# Nanobody mutations against barstar

The target was barstar, the RNase (barnase) inhibitor, from Bacteroidota.

Target sequence: MEKQITIDGNRITSITSFYEEINRVFMTGEDWQLGNSLDAFNDLLYGGFGAIKSDEPVTLLWHNMDKSRQALGHAATRQYYEEKLLPESPFNKEHFREKLDELDRGEGQTYFDILLEIIADHPNIRLRPADE

Starting nanobody, numbered sequentially along the chain: QVQLVESGGGLVQAGGSLKVSCAASGRTSNIFMMAWFRQAPGKEREFVSGILKLGKTKYADSVKGRFTISRDNTKNTVSLQMDSLKPEDTAVYYCAASLIVGPVYTDEKDYDYWGQGTQVTVSS

Computed backbone of the complex, before any changes:
């Protein structure tokens, strides 16, 4: 029987609350919290800590996925890139300027799209939307 | 609810080319994966090619280098350009779609929606 893990899209209204939900669902058995970054999320999906064993087949059910798509959509993504471009930010500004420009042209990925791409790169994980 | 409609099938001579297309309608925002399967007379339906919303593709070995799958997310269409056609390519071609976020699956059980199929006939 394949392990099934539920992500509650009703709890996700922002990038911050997305990571709060991920920690609630996946990190209950750990005495530390996953960082709020795409790299951390990618590491989680390899497994070996939290709710996922290394390479174990997992079905993710994402309740109210359309709400998450909207919450992590264009506006949230634009804000994410703008924060990376702040003068005091240590991040590569040329890269994030390019990403912001792509987004403004309608050619870029939203934060939600990026999360799906990360999930799709992990063959042990199958994500299915749940309409609730 | 998603509906898939294929078009573009027909008769073509061996060595020729044909393009089949599939339009998705209804609640299409969650369609992550689209694929073509085909079924020749007396054979089981088999995977031909698939494409993720994000652009990654997969091809059955028998069609690599001859077939090209493409997808237009704004029109919710997927197309299969078939070049260097052989009589063995004769089949009903089915469009399929999946809500599963993952790699391109080759098992038909992983596809949630199916079209009615379009006949492709390659004469020798």
């Amino acid at each position: 029987m394949e392990k099934q893990i539920t992500i509650d899209g009703n709890r996700i209204t922002s990038i911050t609350s997305f990571y709060e939900e991920i920690n609630r669902v996946f990190m209950t058995g750990e005495d530390w919290q996953l960082g709020n970054s795409l790299d951390a999320f990618n590491d989680l999906l390899y497994g070996g800590f939290g709710a996922i064993k290394s390479d174990e087949p997992v079905t993710l059910l994402w309740h109210n996925m359309d709400k998450s798509r909207q919450a992590l959509g264009h506006a949230a993504t634009r804000q994410y890139y703008e924060e990376k471009l702040l003068p005091e930010s240590p991040f590569n500004k040329e890269h994030f300027r390019e990403k912001l420009d792509e987004l403004d042209r309608g050619e870029g990925q939203t934060y939600f799209d990026i999360l799906l791409e990360i999930i799709a790169d992990h063959p042990n994980i199958r994500l299915r939307p749940a309409d609730e | 609810q998603v509906q898939l409609v294929e078009s573009g099938g027909g008769l073509v001579q061996a060595g020729g080319s044909l393009k089949v297309s599939c339009a998705a309608s209804g609640r299409t925002s969650n369609i992550f994966m689209m694929a073509w399967f085909r079924q020749a007379p007396g054979k089981e339906r088999e995977f031909v090619s698939g494409i993720l919303k994000l652009g990654k593709t997969k091809y059955a070995d028998s069609v690599k280098g001859r077939f090209t799958i493409s997808r237009d997310n704004t029109k919710n269409t997927v197309s299969l350009q078939m070049d260097s056609l052989k009589p063995e390519d004769t089949a009903v071609y089915y469009c399929a779609a999946s809500l599963i976020v993952g790699p391109v699956y080759t098992d038909e059980k992983d596809y949630d929606y199916w079209g009615q199929g379009t006949q492709v006939t390659v004469s020798s």

All structures and binding effects described here were computed, not measured.

## F32E + G102P

F32E + G102P came out far behind the starting design in the prediction, with no reliable pose. In the parent, Phe32 of CDR1 rested against target Leu116 and Ala120, while Gly102 of CDR3 only grazed Ala120. Glutamate suits a nonpolar patch poorly and proline restricts the backbone, so either could have been responsible.

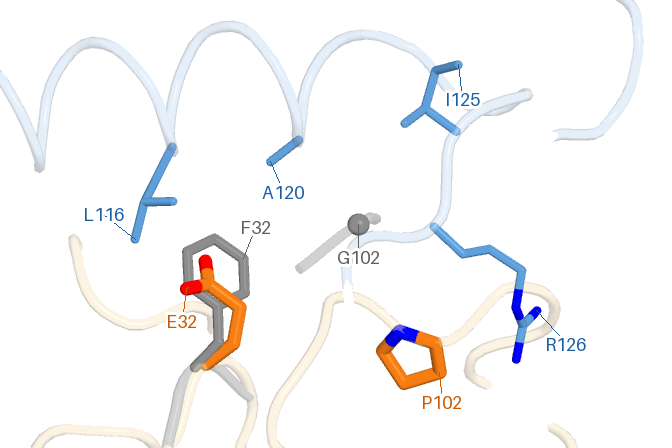
F32E + G102P laid onto the parent's pose near target Leu116, Ala120, Ile125 and Arg126, with old side chains gray, new ones orange and target residues blue. In every panel, a dashed line is a polar contact in that particular model; the description keeps to bonds found in a majority of the models.

## I100V + D112N

The prediction put I100V + D112N far behind, without a dependable pose. In the parent's CDR3, Ile100 lay against target Arg126 and Arg128, and Asp112 formed a salt bridge with Arg128. The mutations trimmed one side chain and neutralized the other, and their effects could not be separated.

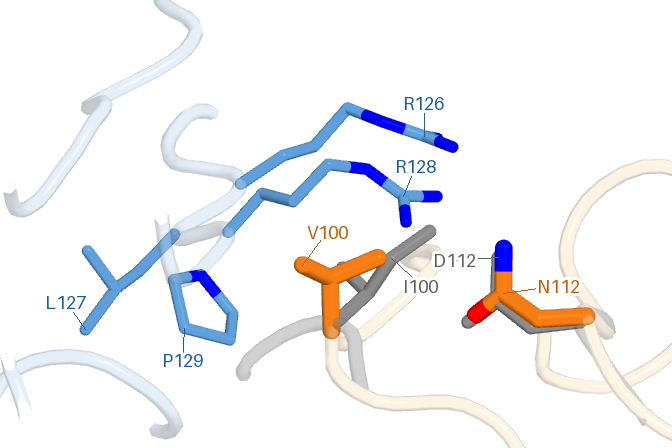
I100V + D112N laid onto the parent's pose beside target Arg126 and Arg128.

## I100E

I100E fell far behind in the prediction and could not be placed with confidence. Glutamate might seem a natural partner for target Arg126 and Arg128, but arginine also has a hydrocarbon stem, which isoleucine probably covered better.

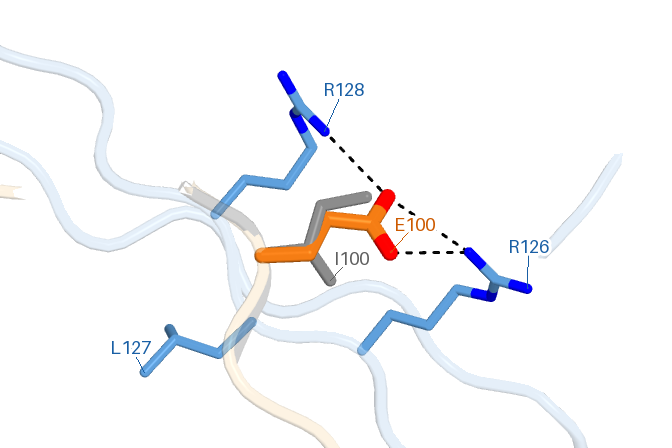
I100E with target Arg126, Leu127 and Arg128.

## I100S

I100S also came out far behind, with an uncertain predicted pose. Small, polar serine offered little to replace isoleucine's packing against the two target arginines.

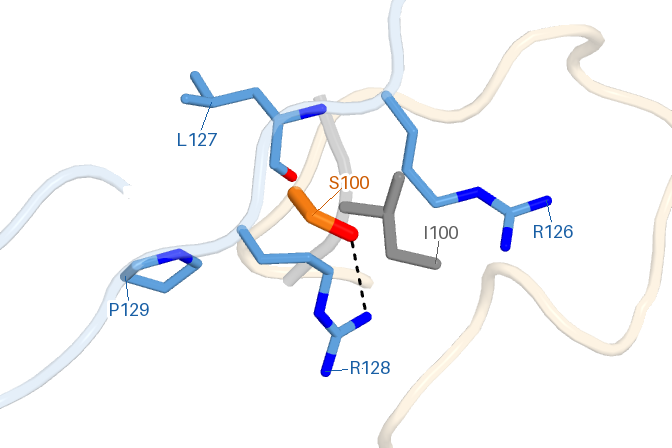
I100S with target Arg126, Leu127, Arg128 and Pro129.

## V101I

V101I came out behind in the prediction. Val101 of CDR3 nestled among target Leu116, Ile119, Ala120 and Leu127, with a backbone-to-backbone hydrogen bond to Leu127. Isoleucine kept that bond and reached target Met65 but lost Ala120, suggesting that this hydrophobic site fitted the smaller valine better.

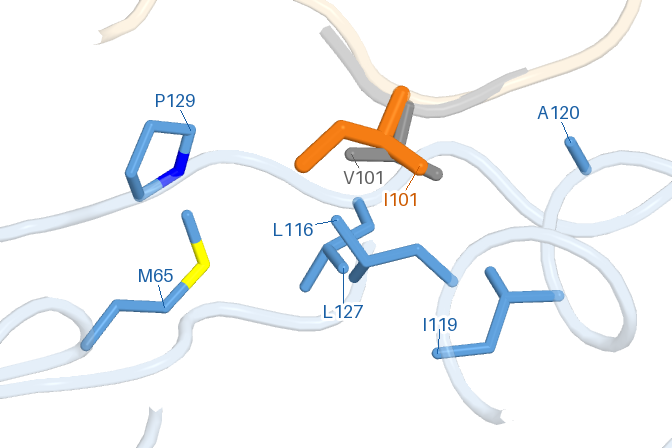
V101I among target Met65, Leu116, Ile119, Ala120 and Leu127.

## N30R + Y105S

The computed result placed N30R + Y105S behind the parent. Asn30 of CDR1 had hydrogen-bonded to target Asp66 and Arg69. Arginine gave up those bonds, leaned on Asp66, kept the contact with target Pro129 and formed a salt bridge with Asp131. In CDR3, Ser105 lost the tyrosine's packing against target Arg126. Binder Ser29 also lost its backbone hydrogen bond to Arg69, and the new salt bridge apparently did not offset these losses.

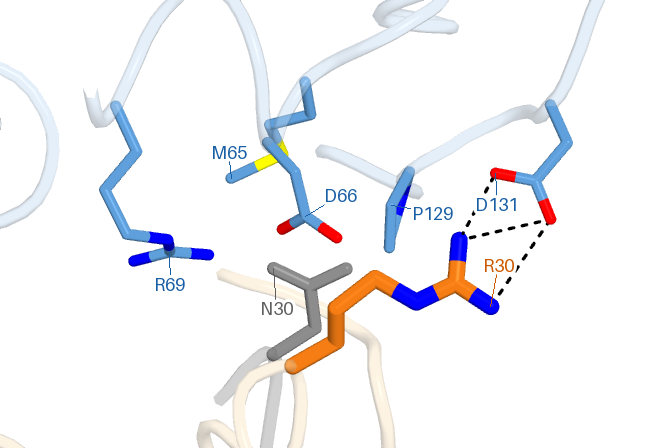
N30R with target Asp66, Arg69, Pro129 and Asp131.

## G102L + D112N

G102L + D112N landed far behind in the prediction, with no trustworthy pose. Leucine added bulk where glycine had just brushed target Ala120, and asparagine removed the charge that paired with target Arg128. Crowding, the loss of charge or both may have mattered.

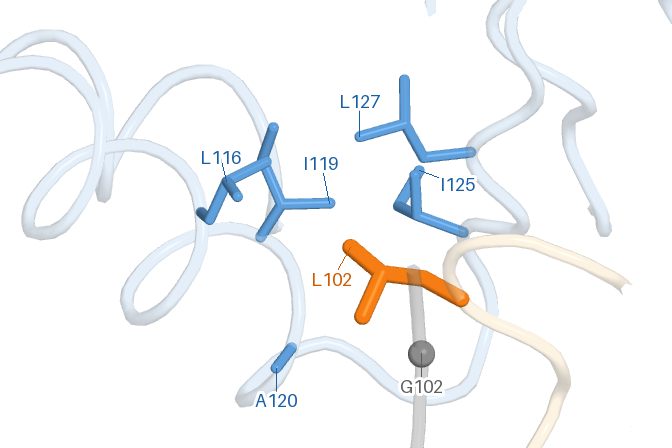
G102L near target Leu116, Ile119, Ala120, Ile125 and Leu127.

## L99E

L99E came out about level in the prediction and was not kept. Leucine and glutamate at this CDR3 position both rested on target Pro129, so the contact did not seem to need a fully hydrophobic side chain.

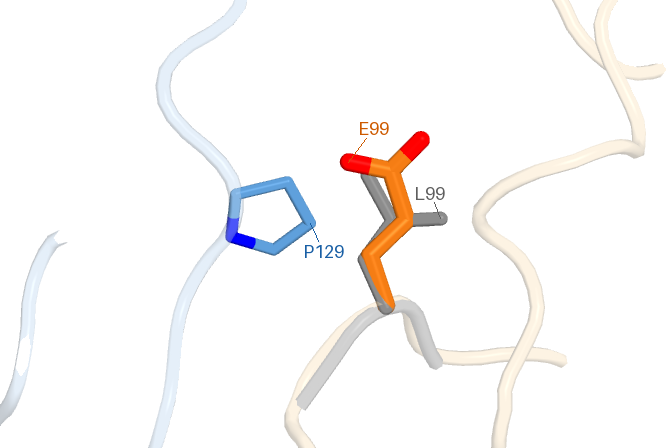
L99E beside target Pro129.

## L54F

L54F came out ahead in the prediction and became the parent. Leu54 of CDR2 had touched only target Glu117, whereas phenylalanine also reached Asp113 and Leu116. The broad ring probably covered more of this helix, including the nonpolar portions of its acidic side chains.

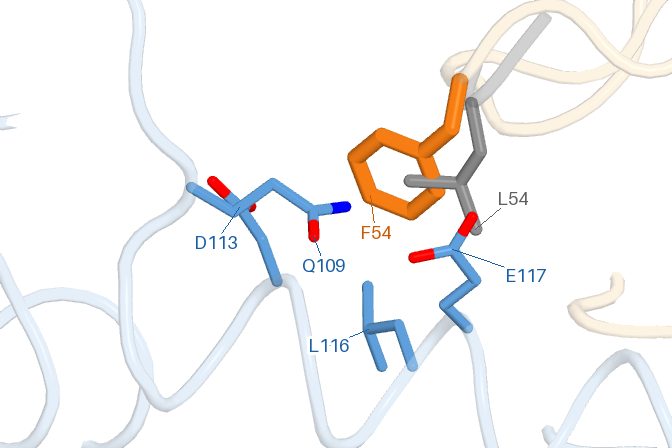
L54F with target Gln109, Asp113, Leu116 and Glu117.

## I100E on the L54F parent

Added to L54F, I100E was far behind in the prediction. This time glutamate was modelled in salt bridges with target Arg126 and Arg128, but it packed only against Arg128. Charge pairing on an exposed surface competes with water, which may explain why it did not replace isoleucine's contribution.

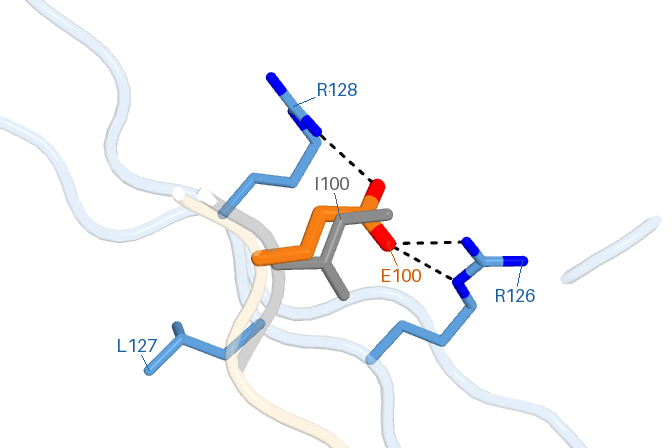
I100E on the L54F parent, with target Arg126, Leu127 and Arg128.

## L52N + L99E

L52N + L99E moved ahead in the prediction, and both mutations joined L54F in the parent. Position 52 in CDR2 had no lasting target contact before or after, and Glu99 still rested on target Pro129. Elsewhere, binder Asn30 switched a hydrogen bond from target Asp66 to Asp131, and binder Phe32 lost contact with target Leu116.

These contacts did not explain the gain. L99E alone had been neutral, which hinted at L52N, but that was on a different parent and L52N was never tried alone.

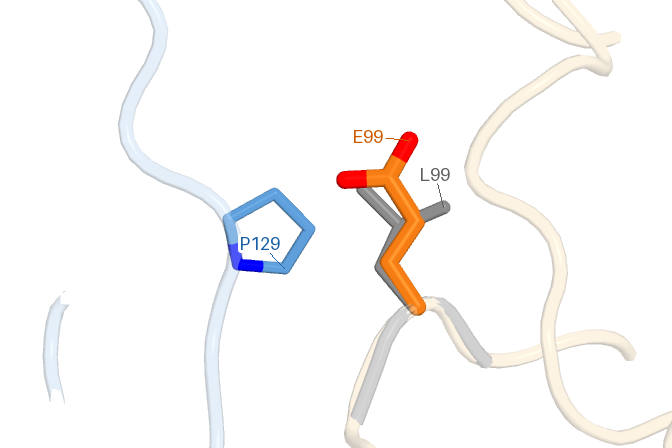
L99E, from the L52N + L99E mutant, beside target Pro129.

## F54Y + P103S

In the prediction, F54Y + P103S dropped far behind. Tyrosine kept phenylalanine's packing and added hydrogen bonds to target Asp113, including its backbone. In CDR3, Pro103 had lain against target Pro123, whereas serine only skimmed Arg126. Binder Tyr105 lost its contact with Arg126, while binder Ser29 gained a hydrogen bond to target Asp66. The lost contacts pointed toward CDR3, though neither mutation was isolated.

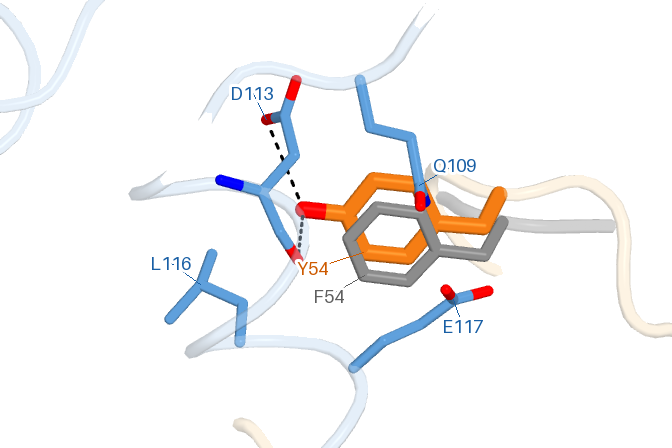
F54Y with target Gln109, Asp113, Leu116 and Glu117.

## I100E on the L52N + L54F + L99E parent

On this parent, I100E came out behind in the prediction. Glutamate both packed against target Arg126 and Arg128 and formed salt bridges with them. Binder Ser29 gained a hydrogen bond to target Asp66 and binder Asn30 reached target Met65, but binder Pro103 left target Pro123. Even with charges paired, glutamate seemed a poorer fit than isoleucine.

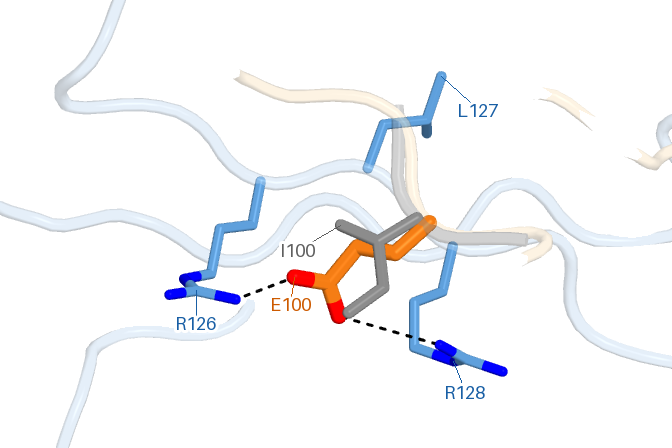
I100E on the L52N + L54F + L99E parent, with target Arg126, Leu127 and Arg128.

## S29F

The prediction left S29F behind the parent. Ser29 of CDR1 had made a backbone hydrogen bond to target Arg69, which gave way to phenylalanine's packing against Asp66 and Arg69. Neighboring Asn30 lost both its contact with target Pro129 and its hydrogen bond to Asp131. The ring probably disturbed a loop that relied on polar contacts.

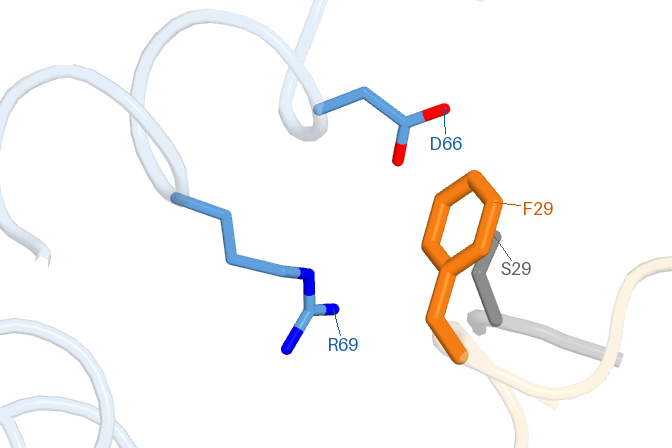
S29F with target Asp66 and Arg69.

## I100Y + V101I

I100Y + V101I finished behind in the prediction. Tyr100 still lay against both target arginines, and Ile101 kept the backbone bond to target Leu127 but no longer touched Ile119. Binder Phe32 shifted from target Ala120 to Met65 and Leu116, binder Phe54 traded target Asp113 for Ala120, and binder Lys53 moved away from the like charge of target Arg69. The added bulk seemed to reseat the nanobody. Since V101I alone had trailed its parent, the tyrosine's own effect remained unclear.

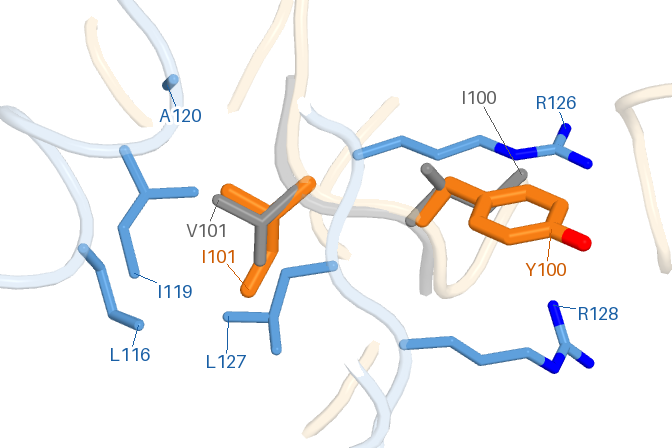
I100Y + V101I with target Leu116, Ile119, Ala120, Arg126, Leu127 and Arg128.

## P103V

P103V came out far behind in the prediction. Valine lost proline's contact with target Pro123 and found no stable replacement. Binder Tyr105 left target Arg126 and binder Asn30 lost its bond to target Asp131, although binder Ser29 gained one to target Asp66. The same Tyr105 loss had accompanied Ser103, suggesting that proline's rigid ring helped hold CDR3 in shape.

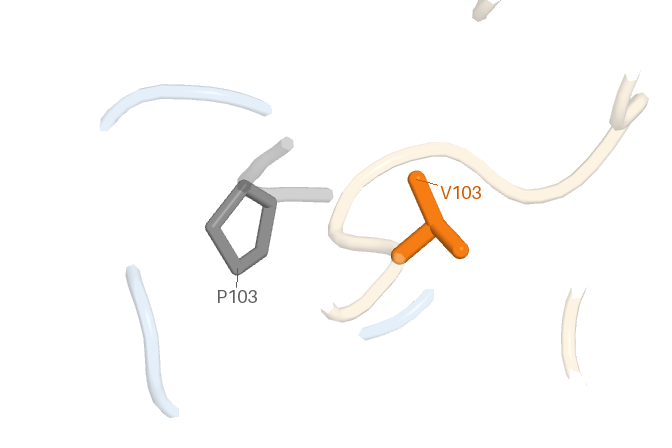
P103V with the parent laid onto the mutant's pose, and no target residue close enough to be drawn.

## S29F + I100V

S29F + I100V trailed the parent in the prediction. Phe29 touched only target Asp66, without serine's backbone bond to Arg69. The shorter Val100 kept target Arg126 but lost Arg128. S29F had already come out behind alone, so valine's share could not be established.

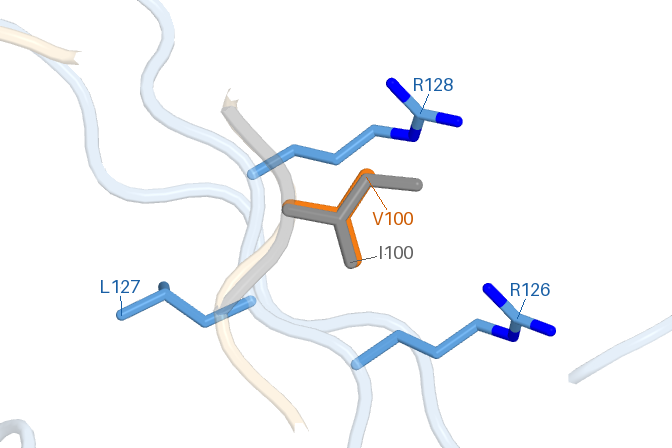
I100V, from the S29F + I100V mutant, with target Arg126, Leu127 and Arg128.

## The best design and what barstar favors

The best design carried L52N + L54F + L99E. It came out far ahead of the starting nanobody in the prediction, with a confidently modelled interface.

Final sequence: QVQLVESGGGLVQAGGSLKVSCAASGRTSNIFMMAWFRQAPGKEREFVSGINKFGKTKYADSVKGRFTISRDNTKNTVSLQMDSLKPEDTAVYYCAASEIVGPVYTDEKDYDYWGQGTQVTVSS

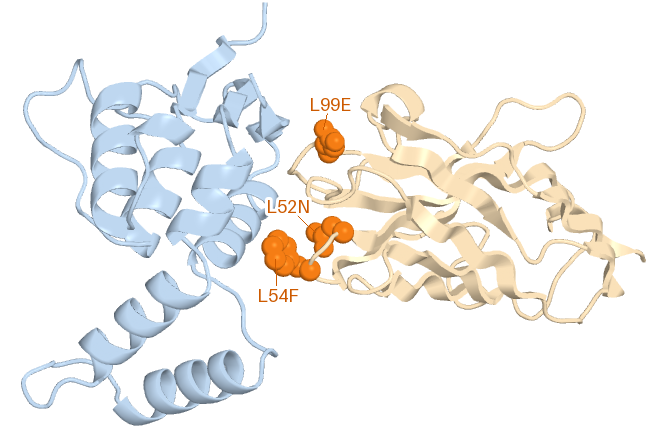
The whole final complex, with barstar pale blue, the nanobody pale orange and side chains that differ from the start as orange spheres.

The predictions favored a CDR3 fitted closely to the target strand around Leu127. Binder Val101 supplied a compact hydrophobic side chain and a backbone hydrogen bond, Ile100 covered target Arg126 and Arg128, and Pro103 met target Pro123. Binder Tyr105 and Asp110 also engaged Arg126, and Asp112 paired with Arg128, though none was changed alone. Position 99 accepted leucine or glutamate, and Asn52 was retained without a clear role.

On the target helix, the predictions favored an aromatic ring at binder position 54 over Asp113, Leu116 and Glu117, with binder Phe32 against Ala120. In CDR1, the small polar Ser29 and Asn30 provided hydrogen bonds to target Arg69 and Asp131.

The predictions argued against enlarging binder Ser29 or Val101, replacing Pro103, or trading Ile100 for a polar or acidic residue, even one that formed salt bridges. Mutations at Phe32, Gly102 and Asp112 fell far behind only as parts of pairs, so they call for caution on weaker evidence.